Fitting an antibody to an acyl carrier protein

How does a binder hold a surface where acidic side chains crowd around a histidine, beside a glycine-rich loop and helices bearing small nonpolar groups? Each asks for different chemistry. The target is a Streptomyces acyl carrier protein, and the binder is an antibody Fv. All structures and changes in binding here are predicted, not measured.

Target sequence: MDETAGVTVAPADASGPAEADVVRTVVDALSSTLGVPGGVDAHDDFFELGGNSLLAAQTVALLRRRLGVKVTVRELFTARTAAALAALIGPRVLAARS

Starting antibody: VH: EVQLVQSGAEVKKPGASVKVSCKASGYTFTYYRMYWVRQAPGQGLEWIGEILASKNLTNFNEKFKSRATLTVDTSTSTAYLELSSLRSEDTAVYYCARMQREAYWGQGTLVTVSS VL: DIQMTQSPSSLSASVGDRVTITCKASQNIDDVLAWFQQKPGKAPKGLIYSAKNLESGVPSRFSGSGSGTDFTLTISSLQPEDFATYYCQQRLSPPFTFGQGTKVEIK

Co-folded model of the target and the binder:
């Protein structure tokens, strides 16, 4: 379980503790579904790690449950990395927790 | 207990290559990536690159990308750094490390490059 | 490349002092920052990962704080064995750069 500064929403802030929590959550989900128990890095490419549509669906399902927001396979494919996906969905997570 | 044991000190001439080994024990070698970091005498730490053995996936600091090769031998749980076209400024202690969360460092390998 | 700038470059302090070392990233690195201690002639030793998480076996007088670009390592009551150089490292985006180090000397 990742440790984070907490789950709070800052109306005008696109970065901060909530984004850090999202990055770690995405990293953990990818690590689990891609079979890297030691952890993937936030910049690792999903497809280079052996990702495919099945693993993407599993990852997205984990993220929807853990973060409580919409996340799609298409967004994971487009983002390719945990860092990019977290940046994309972070505002949704912040808004949902307000 | 996690341990990283590195090969011994090397003395090289400019233009040569060096290959440093790092034998891992105390964990499942293929589950974690191995980082390589160097430290010139009296200087700070510099990341060279990393390798994830299970995926044969590498990333490099662009500064070293043309001269550095990272490999693993999973049968012996050993990682290797090879640095070619050595120059005097490559004189440094070279470390392997596992540092996803808690960090474990090898003891370091001094590589001296001199005429 | 993300630059990591530590302050101060060196300091002298007495046993029992509270010591604060700062690390500033040139761009947002979330909390993907680690702190290391290195004594002369030795390999670095991990202290803190993910900005705030104390590694196992590290004395509780060490703590980390911060996120985004500004980070702090605090030693609440400096001990003689804390004479060392301290480094921060970001691991969000390669190259995974280190700060230049902070040398802590015991008076």
């Amino acid at each position: 379980m990742d440790e984070t500064a907490g789950v709070t929403v800052a109306p005008a802030d696109a970065s901060g503790p909530a984004e850090a929590d999202v990055v770690r959550t995405v990293v953990d989900a990818l690590s689990s579904t891609l079979g890297v128990p030691g952890g993937v890095d936030a910049h690792d490419d999903f497809f280079e790690l052996g990702g495919n549509s099945l693993l993407a669906a599993q990852t997205v399902a984990l993220l929807r449950r853990r973060l409580g927001v919409k996340v799609t396979v298409r967004e994971l494919f487009t983002a390719r990395t945990a860092a990019a996906l977290a940046a994309l969905i972070g505002p949704r997570v912040l808004a949902a927790r307000s | 207990e996690v341990q990283l044991v590195q090969s011994g000190a090397e003395v090289k001439k400019p233009g040569a290559s060096v290959k440093v080994s790092c034998k891992a024990s105390g964990y499942t070698f293929t589950y974690y990536r191995m980082y390589w970091v160097r430290q010139a005498p009296g200087q700070g730490l510099e990341w060279i690159g990393e390798i994830l053995a299970s995926k044969n996936l590498t990333n490099f600091n662009e500064k070293f990308k043309s001269r550095a090769t990272l490999t693993v031998d999973t049968s012996t749980s050993t990682a290797y750094l090879e640095l070619s076209s050595l120059r005097s400024e490559d004189t440094a202690v070279y470390y392997c490390a596992r540092m996803q969360r808690e960090a474990y460092w090898g003891q370091g390998t001094l590589v001296t490059v001199s005429s | 490349d993300i630059q990591m700038t530590q302050s101060p470059s060196s300091l002298s302090a007495s046993v029992g002092d509270r010591v604060t070392i700062t690390c500033k990233a040139s761009q947002n690195i979330d909390d993907v920052l680690a702190w290391f201690q290195q004594k002369p002639g030795k390999a670095p030793k991990g202290l803190i990962y993910s900005a705030k998480n104390l590694e196992s076996g590290v004395p509780s007088r060490f703590s980390g704080s911060g996120s985004g670009t500004d980070f702090t390592l605090t030693i609440s009551s400096l001990q003689p064995e804390d004479f060392a150089t301290y480094y921060c490292q970001q691991r969000l985006s390669p190259p995974f750069t280190f700060g230049q180090g902070t040398k802590v000397e015991i008076k």

H: and L: mark the antibody's heavy and light chains, numbered sequentially along each; unprefixed residues belong to the target. Each trial makes its swaps on the baseline, the best design so far.

What happens with H:arginine 33 to tyrosine and L:serine 50 to glutamine? The modelled interaction gets much weaker. H:Arg33, in CDR-H1, forms salt bridges with Asp41 and Asp44, while L:Ser50, in CDR-L2, only grazes Arg24. The variant has no reliable pose, but losing a positive charge beside these acids is a plausible cause.

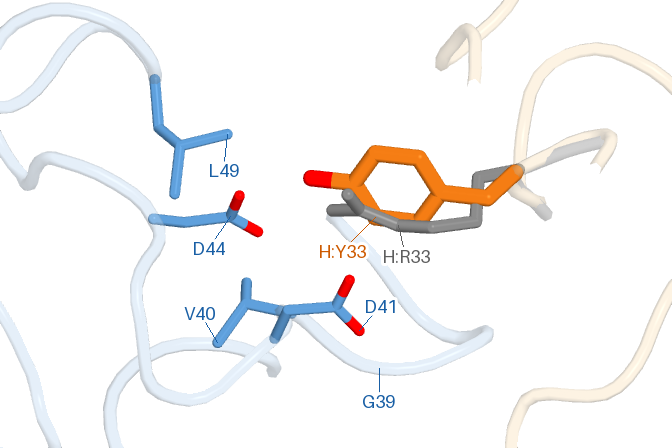
H:arginine 33 to tyrosine, overlaid on the baseline pose near Asp41 and Asp44, with the old side chain gray, the new one orange and target residues blue. Throughout, dashed lines are the polar contacts of just the one model drawn; some don't hold up in repeat predictions, and the text doesn't count them.

How about H:tyrosine 32 to tryptophan with H:asparagine 59 to leucine? The modelled interaction weakens. H:Tyr32 rests against Gly38, and H:Asn59, in CDR-H2, hydrogen-bonds to His43. Tryptophan is bulkier and leucine cannot make that bond, but with the pose uncertain, neither can be singled out.

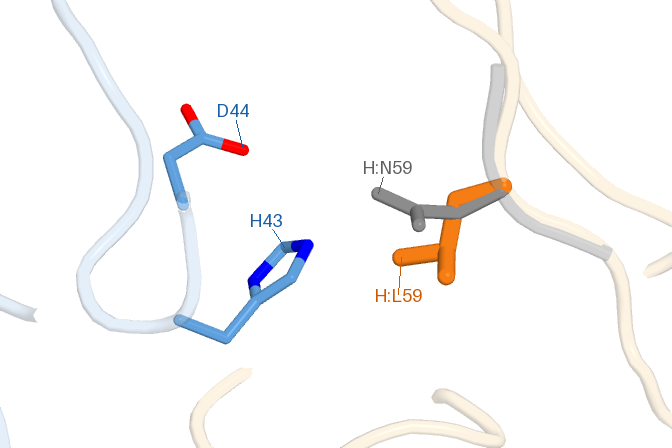
H:asparagine 59 to leucine, beside His43 and Asp44.

What comes of H:tyrosine 32 to threonine and L:aspartate 31 to glutamate? The result is a far weaker modelled interaction. L:Asp31, in CDR-L1, lies against Ala20 and forms a salt bridge with Arg24. Glutamate keeps the charge but lengthens the reach, while threonine removes the ring over Gly38. No dependable pose shows which matters.

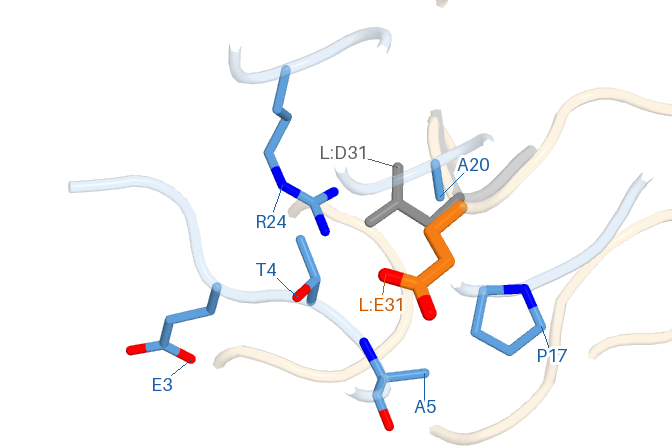
L:aspartate 31 to glutamate, overlaid on the baseline pose near Ala20 and Arg24.

What does H:glutamine 100 to threonine do alone? It weakens the modelled interaction. From CDR-H3, the glutamine hydrogen-bonds to the backbone of Gly39. Threonine may be too short to reach, though the variant's placement is too uncertain to confirm this.

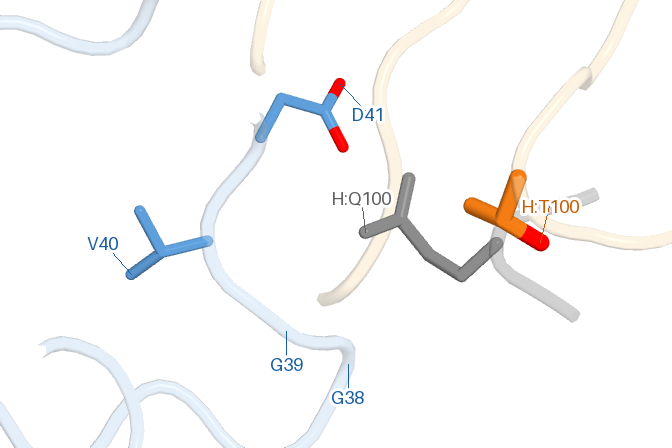
H:glutamine 100 to threonine, beside Gly39 and Asp41.

Where do H:lysine 55 to aspartate and L:aspartate 31 to tryptophan lead? The modelled interaction becomes much weaker. H:Lys55, in CDR-H2, lies against Leu49 and hydrogen-bonds to the backbones of Leu34 and Leu49. Aspartate cannot donate such bonds, and tryptophan cannot form the salt bridge to Arg24. Either could contribute; the new pose is unresolved.

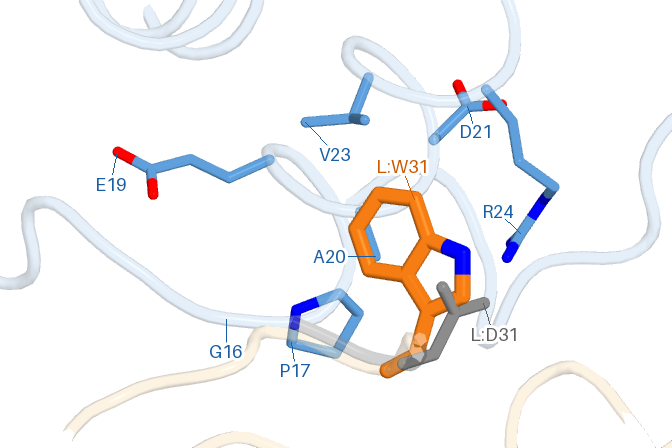
L:aspartate 31 to tryptophan, overlaid on the baseline pose near Ala20 and Arg24.

And H:arginine 33 to glycine with L:phenylalanine 96 to tyrosine? Again the modelled interaction is far weaker, with no trustworthy pose. Glycine leaves no side chain to meet Asp41 and Asp44. The other swap adds a hydroxyl to a CDR-L3 ring that sits against His43, and its own effect is unknown.

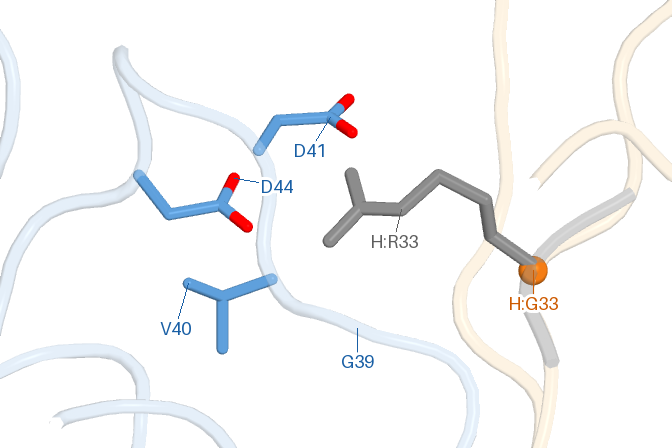
H:arginine 33 to glycine, overlaid on the baseline pose near Asp41 and Asp44.

How does the design fare with H:tyrosine 32 to histidine and L:serine 50 to phenylalanine? Its modelled interaction weakens sharply. A smaller, polar ring replaces the one on Gly38, and a bulky ring replaces the serine near Arg24. Poorer packing or crowding is conceivable, but no reliable pose supports either explanation.

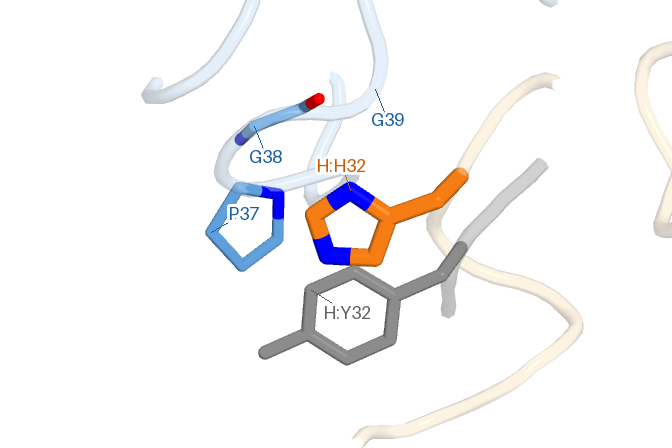
H:tyrosine 32 to histidine, beside Pro37, Gly38 and Gly39.

What if H:arginine 33 to tyrosine is paired with L:aspartate 31 to threonine? A much weaker modelled interaction follows. Both swaps remove salt-bridging charges, one facing Asp41 and Asp44, the other Arg24. That probably costs the interface, although the new contacts cannot be established.

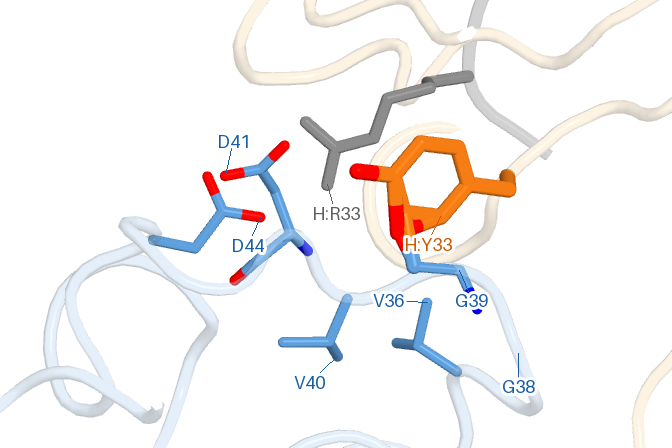
H:arginine 33 to tyrosine, near Asp41 and Asp44.

What about H:tyrosine 32 to phenylalanine with H:arginine 33 to lysine? The modelled interaction gets stronger, and both swaps enter the baseline. Phenylalanine still covers Gly38 without the hydroxyl, and lysine keeps the salt bridges to Asp41 and Asp44. Ring and charge survive, but the contacts do not explain the gain or apportion it.

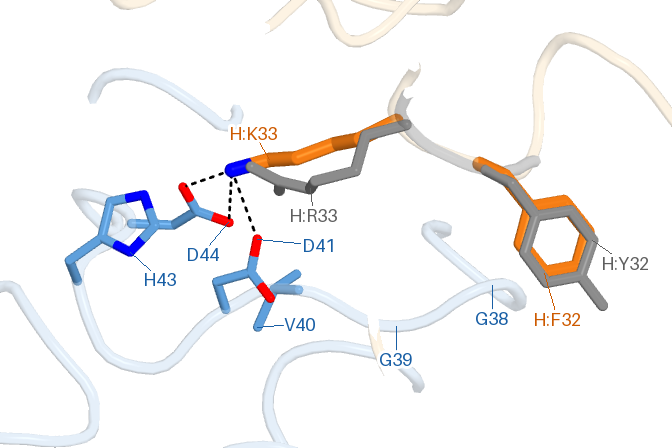
H:arginine 33 to lysine and H:tyrosine 32 to phenylalanine, near Gly38, Asp41 and Asp44.

What follows from L:aspartate 30 to tyrosine? The modelled interaction becomes far stronger, and the swap is carried forward. In CDR-L1, the aspartate sits close to the like charge of Glu19, whereas tyrosine packs against Glu19 and Val23. L:Val32 and L:Leu92 also settle onto Val23, and L:Asp31 gains a backbone hydrogen bond with Ala20, although H:Leu57 leaves Leu49. Trading repulsion for packing probably seats the light chain more snugly.

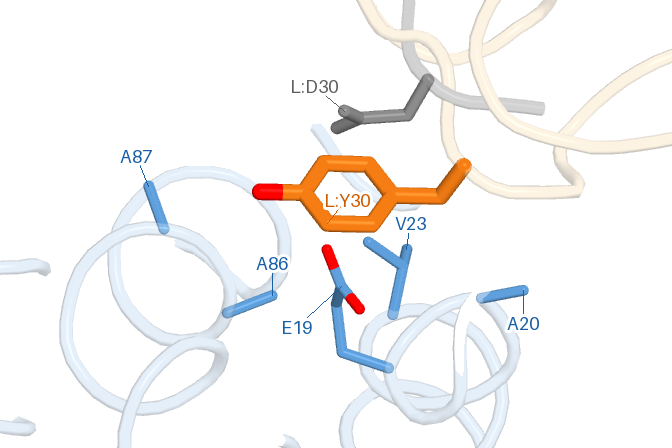
L:aspartate 30 to tyrosine, beside Glu19, Ala20 and Val23.

How is L:leucine 92 to asparagine received? It makes the modelled interaction much weaker. This CDR-L3 leucine packs against Val23 and Ala83, while asparagine only brushes Ala42, His43 and Ala83. H:Lys55 gains a hydrogen bond to the Leu49 backbone, but L:Val32 loses Val23, L:Asp31 its backbone bond to Ala20, and H:Gln100 its packing on Asp41. A polar amide seems ill suited to this nonpolar patch.

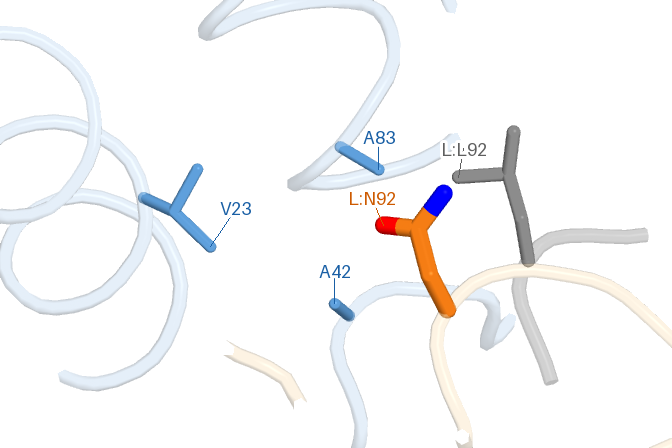
L:leucine 92 to asparagine, near Val23, Ala42 and Ala83.

What does reverting H:lysine 33 to arginine do? The modelled interaction gets weaker. Both residues lie against Asp41 and form salt bridges with Asp41 and Asp44, but with arginine, H:Gln100 no longer packs on Asp41. This isolates a preference for lysine in the current baseline, perhaps because its smaller tip leaves room for the glutamine.

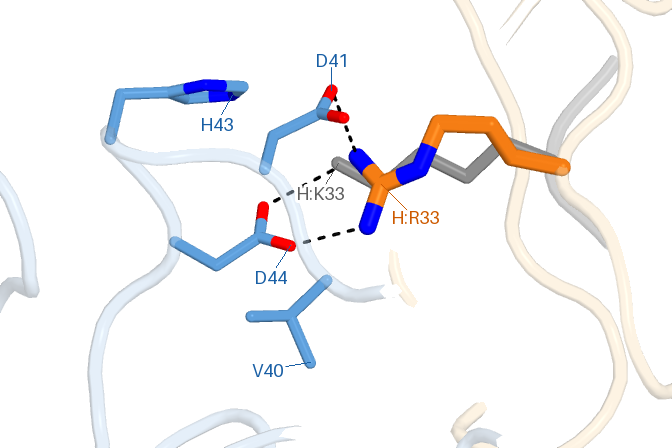
H:lysine 33 to arginine, near Asp41, His43 and Asp44.

And if the swaps are H:asparagine 59 to glutamine and L:leucine 92 to valine? The modelled interaction weakens. Glutamine loses the hydrogen bond to His43, and valine gives up Val23 and Ala83, merely skimming Ala42 and His43. H:Leu52 and H:Leu57 gain packing on Val36 and Leu49 respectively, but the supporting contacts lost with L:Asn92 vanish again. Valine may be too short, though the pairing leaves this unproven.

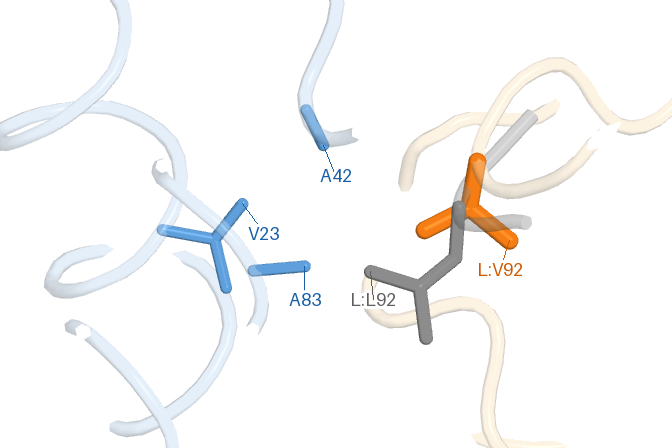
L:leucine 92 to valine, near Val23, Ala42 and Ala83.

What results from H:tyrosine 31 to aspartate with H:glutamate 102 to glycine? The modelled interaction strengthens, so both join the baseline. In CDR-H1, aspartate keeps the tyrosine's packing on Pro37 and backbone hydrogen bond with Gly38. Neither residue at H:102, in CDR-H3, steadily touches the target, but neighbouring H:Arg101 now hydrogen-bonds to the Pro37 backbone and lies against Gly38. Glycine may free the loop, or aspartate may help position the arginine; this trial cannot separate them.

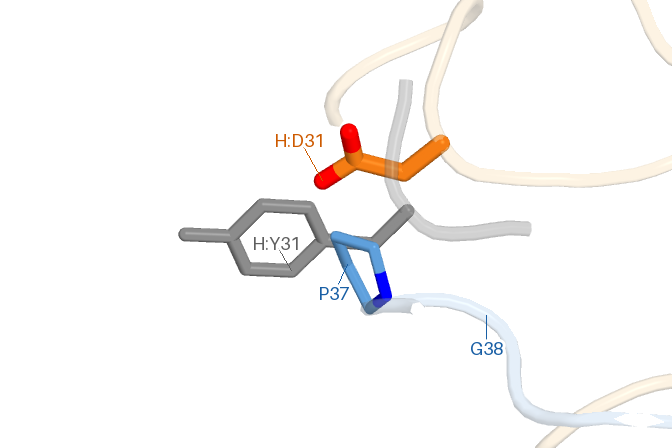
H:tyrosine 31 to aspartate, beside Pro37 and Gly38.

What is the effect of H:phenylalanine 32 to isoleucine with L:arginine 91 to alanine? The modelled interaction is weaker. Isoleucine hardly reaches Gly38, which the ring covers, while either residue at L:91, in CDR-L3, only grazes Ala42 and His43. The pose also shifts, so lost packing or lost support for the loop could be responsible.

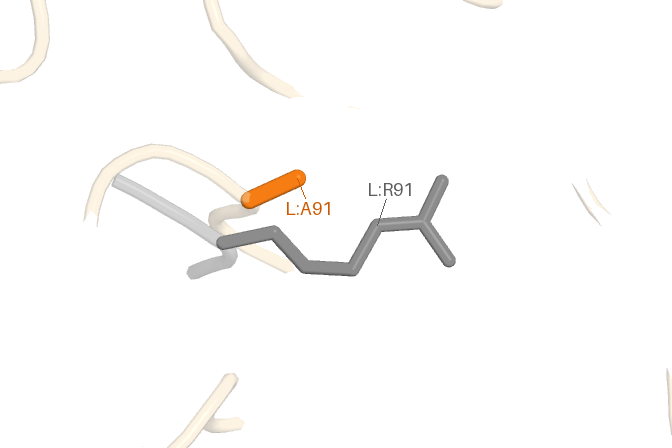
L:arginine 91 to alanine, with no target residue near enough to be drawn.

The best design overall carries H:Asp31, H:Phe32, H:Lys33, H:Gly102 and L:Tyr30. Its modelled interaction is far stronger than the starting antibody's, and its interface is predicted with confidence.

Final antibody: VH: EVQLVQSGAEVKKPGASVKVSCKASGYTFTDFKMYWVRQAPGQGLEWIGEILASKNLTNFNEKFKSRATLTVDTSTSTAYLELSSLRSEDTAVYYCARMQRGAYWGQGTLVTVSS VL: DIQMTQSPSSLSASVGDRVTITCKASQNIYDVLAWFQQKPGKAPKGLIYSAKNLESGVPSRFSGSGSGTDFTLTISSLQPEDFATYYCQQRLSPPFTFGQGTKVEIK

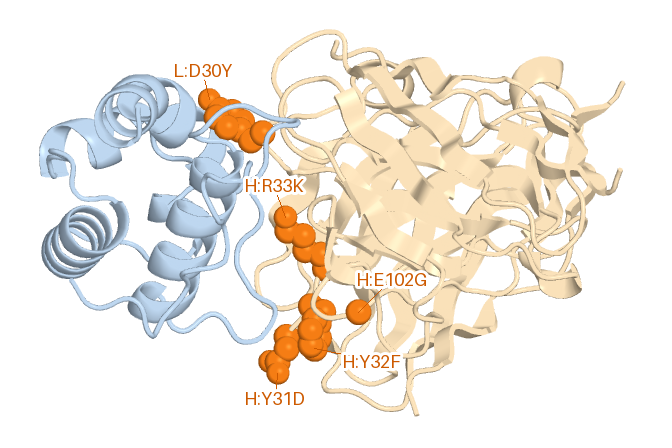
The whole final complex, with the target pale blue, the binder pale orange and side chains that differ from the start as orange spheres.

So what does this target want? At Asp41 and Asp44, the predictions favor a positive charge from H:33, with lysine ahead of arginine. Around Val23, they favor an aromatic ring at L:30 and leucine at L:92, with L:Asp31 paired to Arg24. Along the loop from Pro37 to Gly39, they favor backbone hydrogen bonds from H:31, H:Arg101 and the long, polar H:Gln100. Phenylalanine at H:32 covers Gly38, though its contribution is never isolated. L:Pro94 and L:Phe96 flank His43 in the final model.

The predictions argue against an acid facing Glu19, a polar replacement for L:Leu92 and a shortened H:100. More tentatively, since the evidence comes from paired swaps, they discourage removing the charge at H:33, shrinking L:92, or replacing L:Asp31, H:Lys55 or H:Asn59.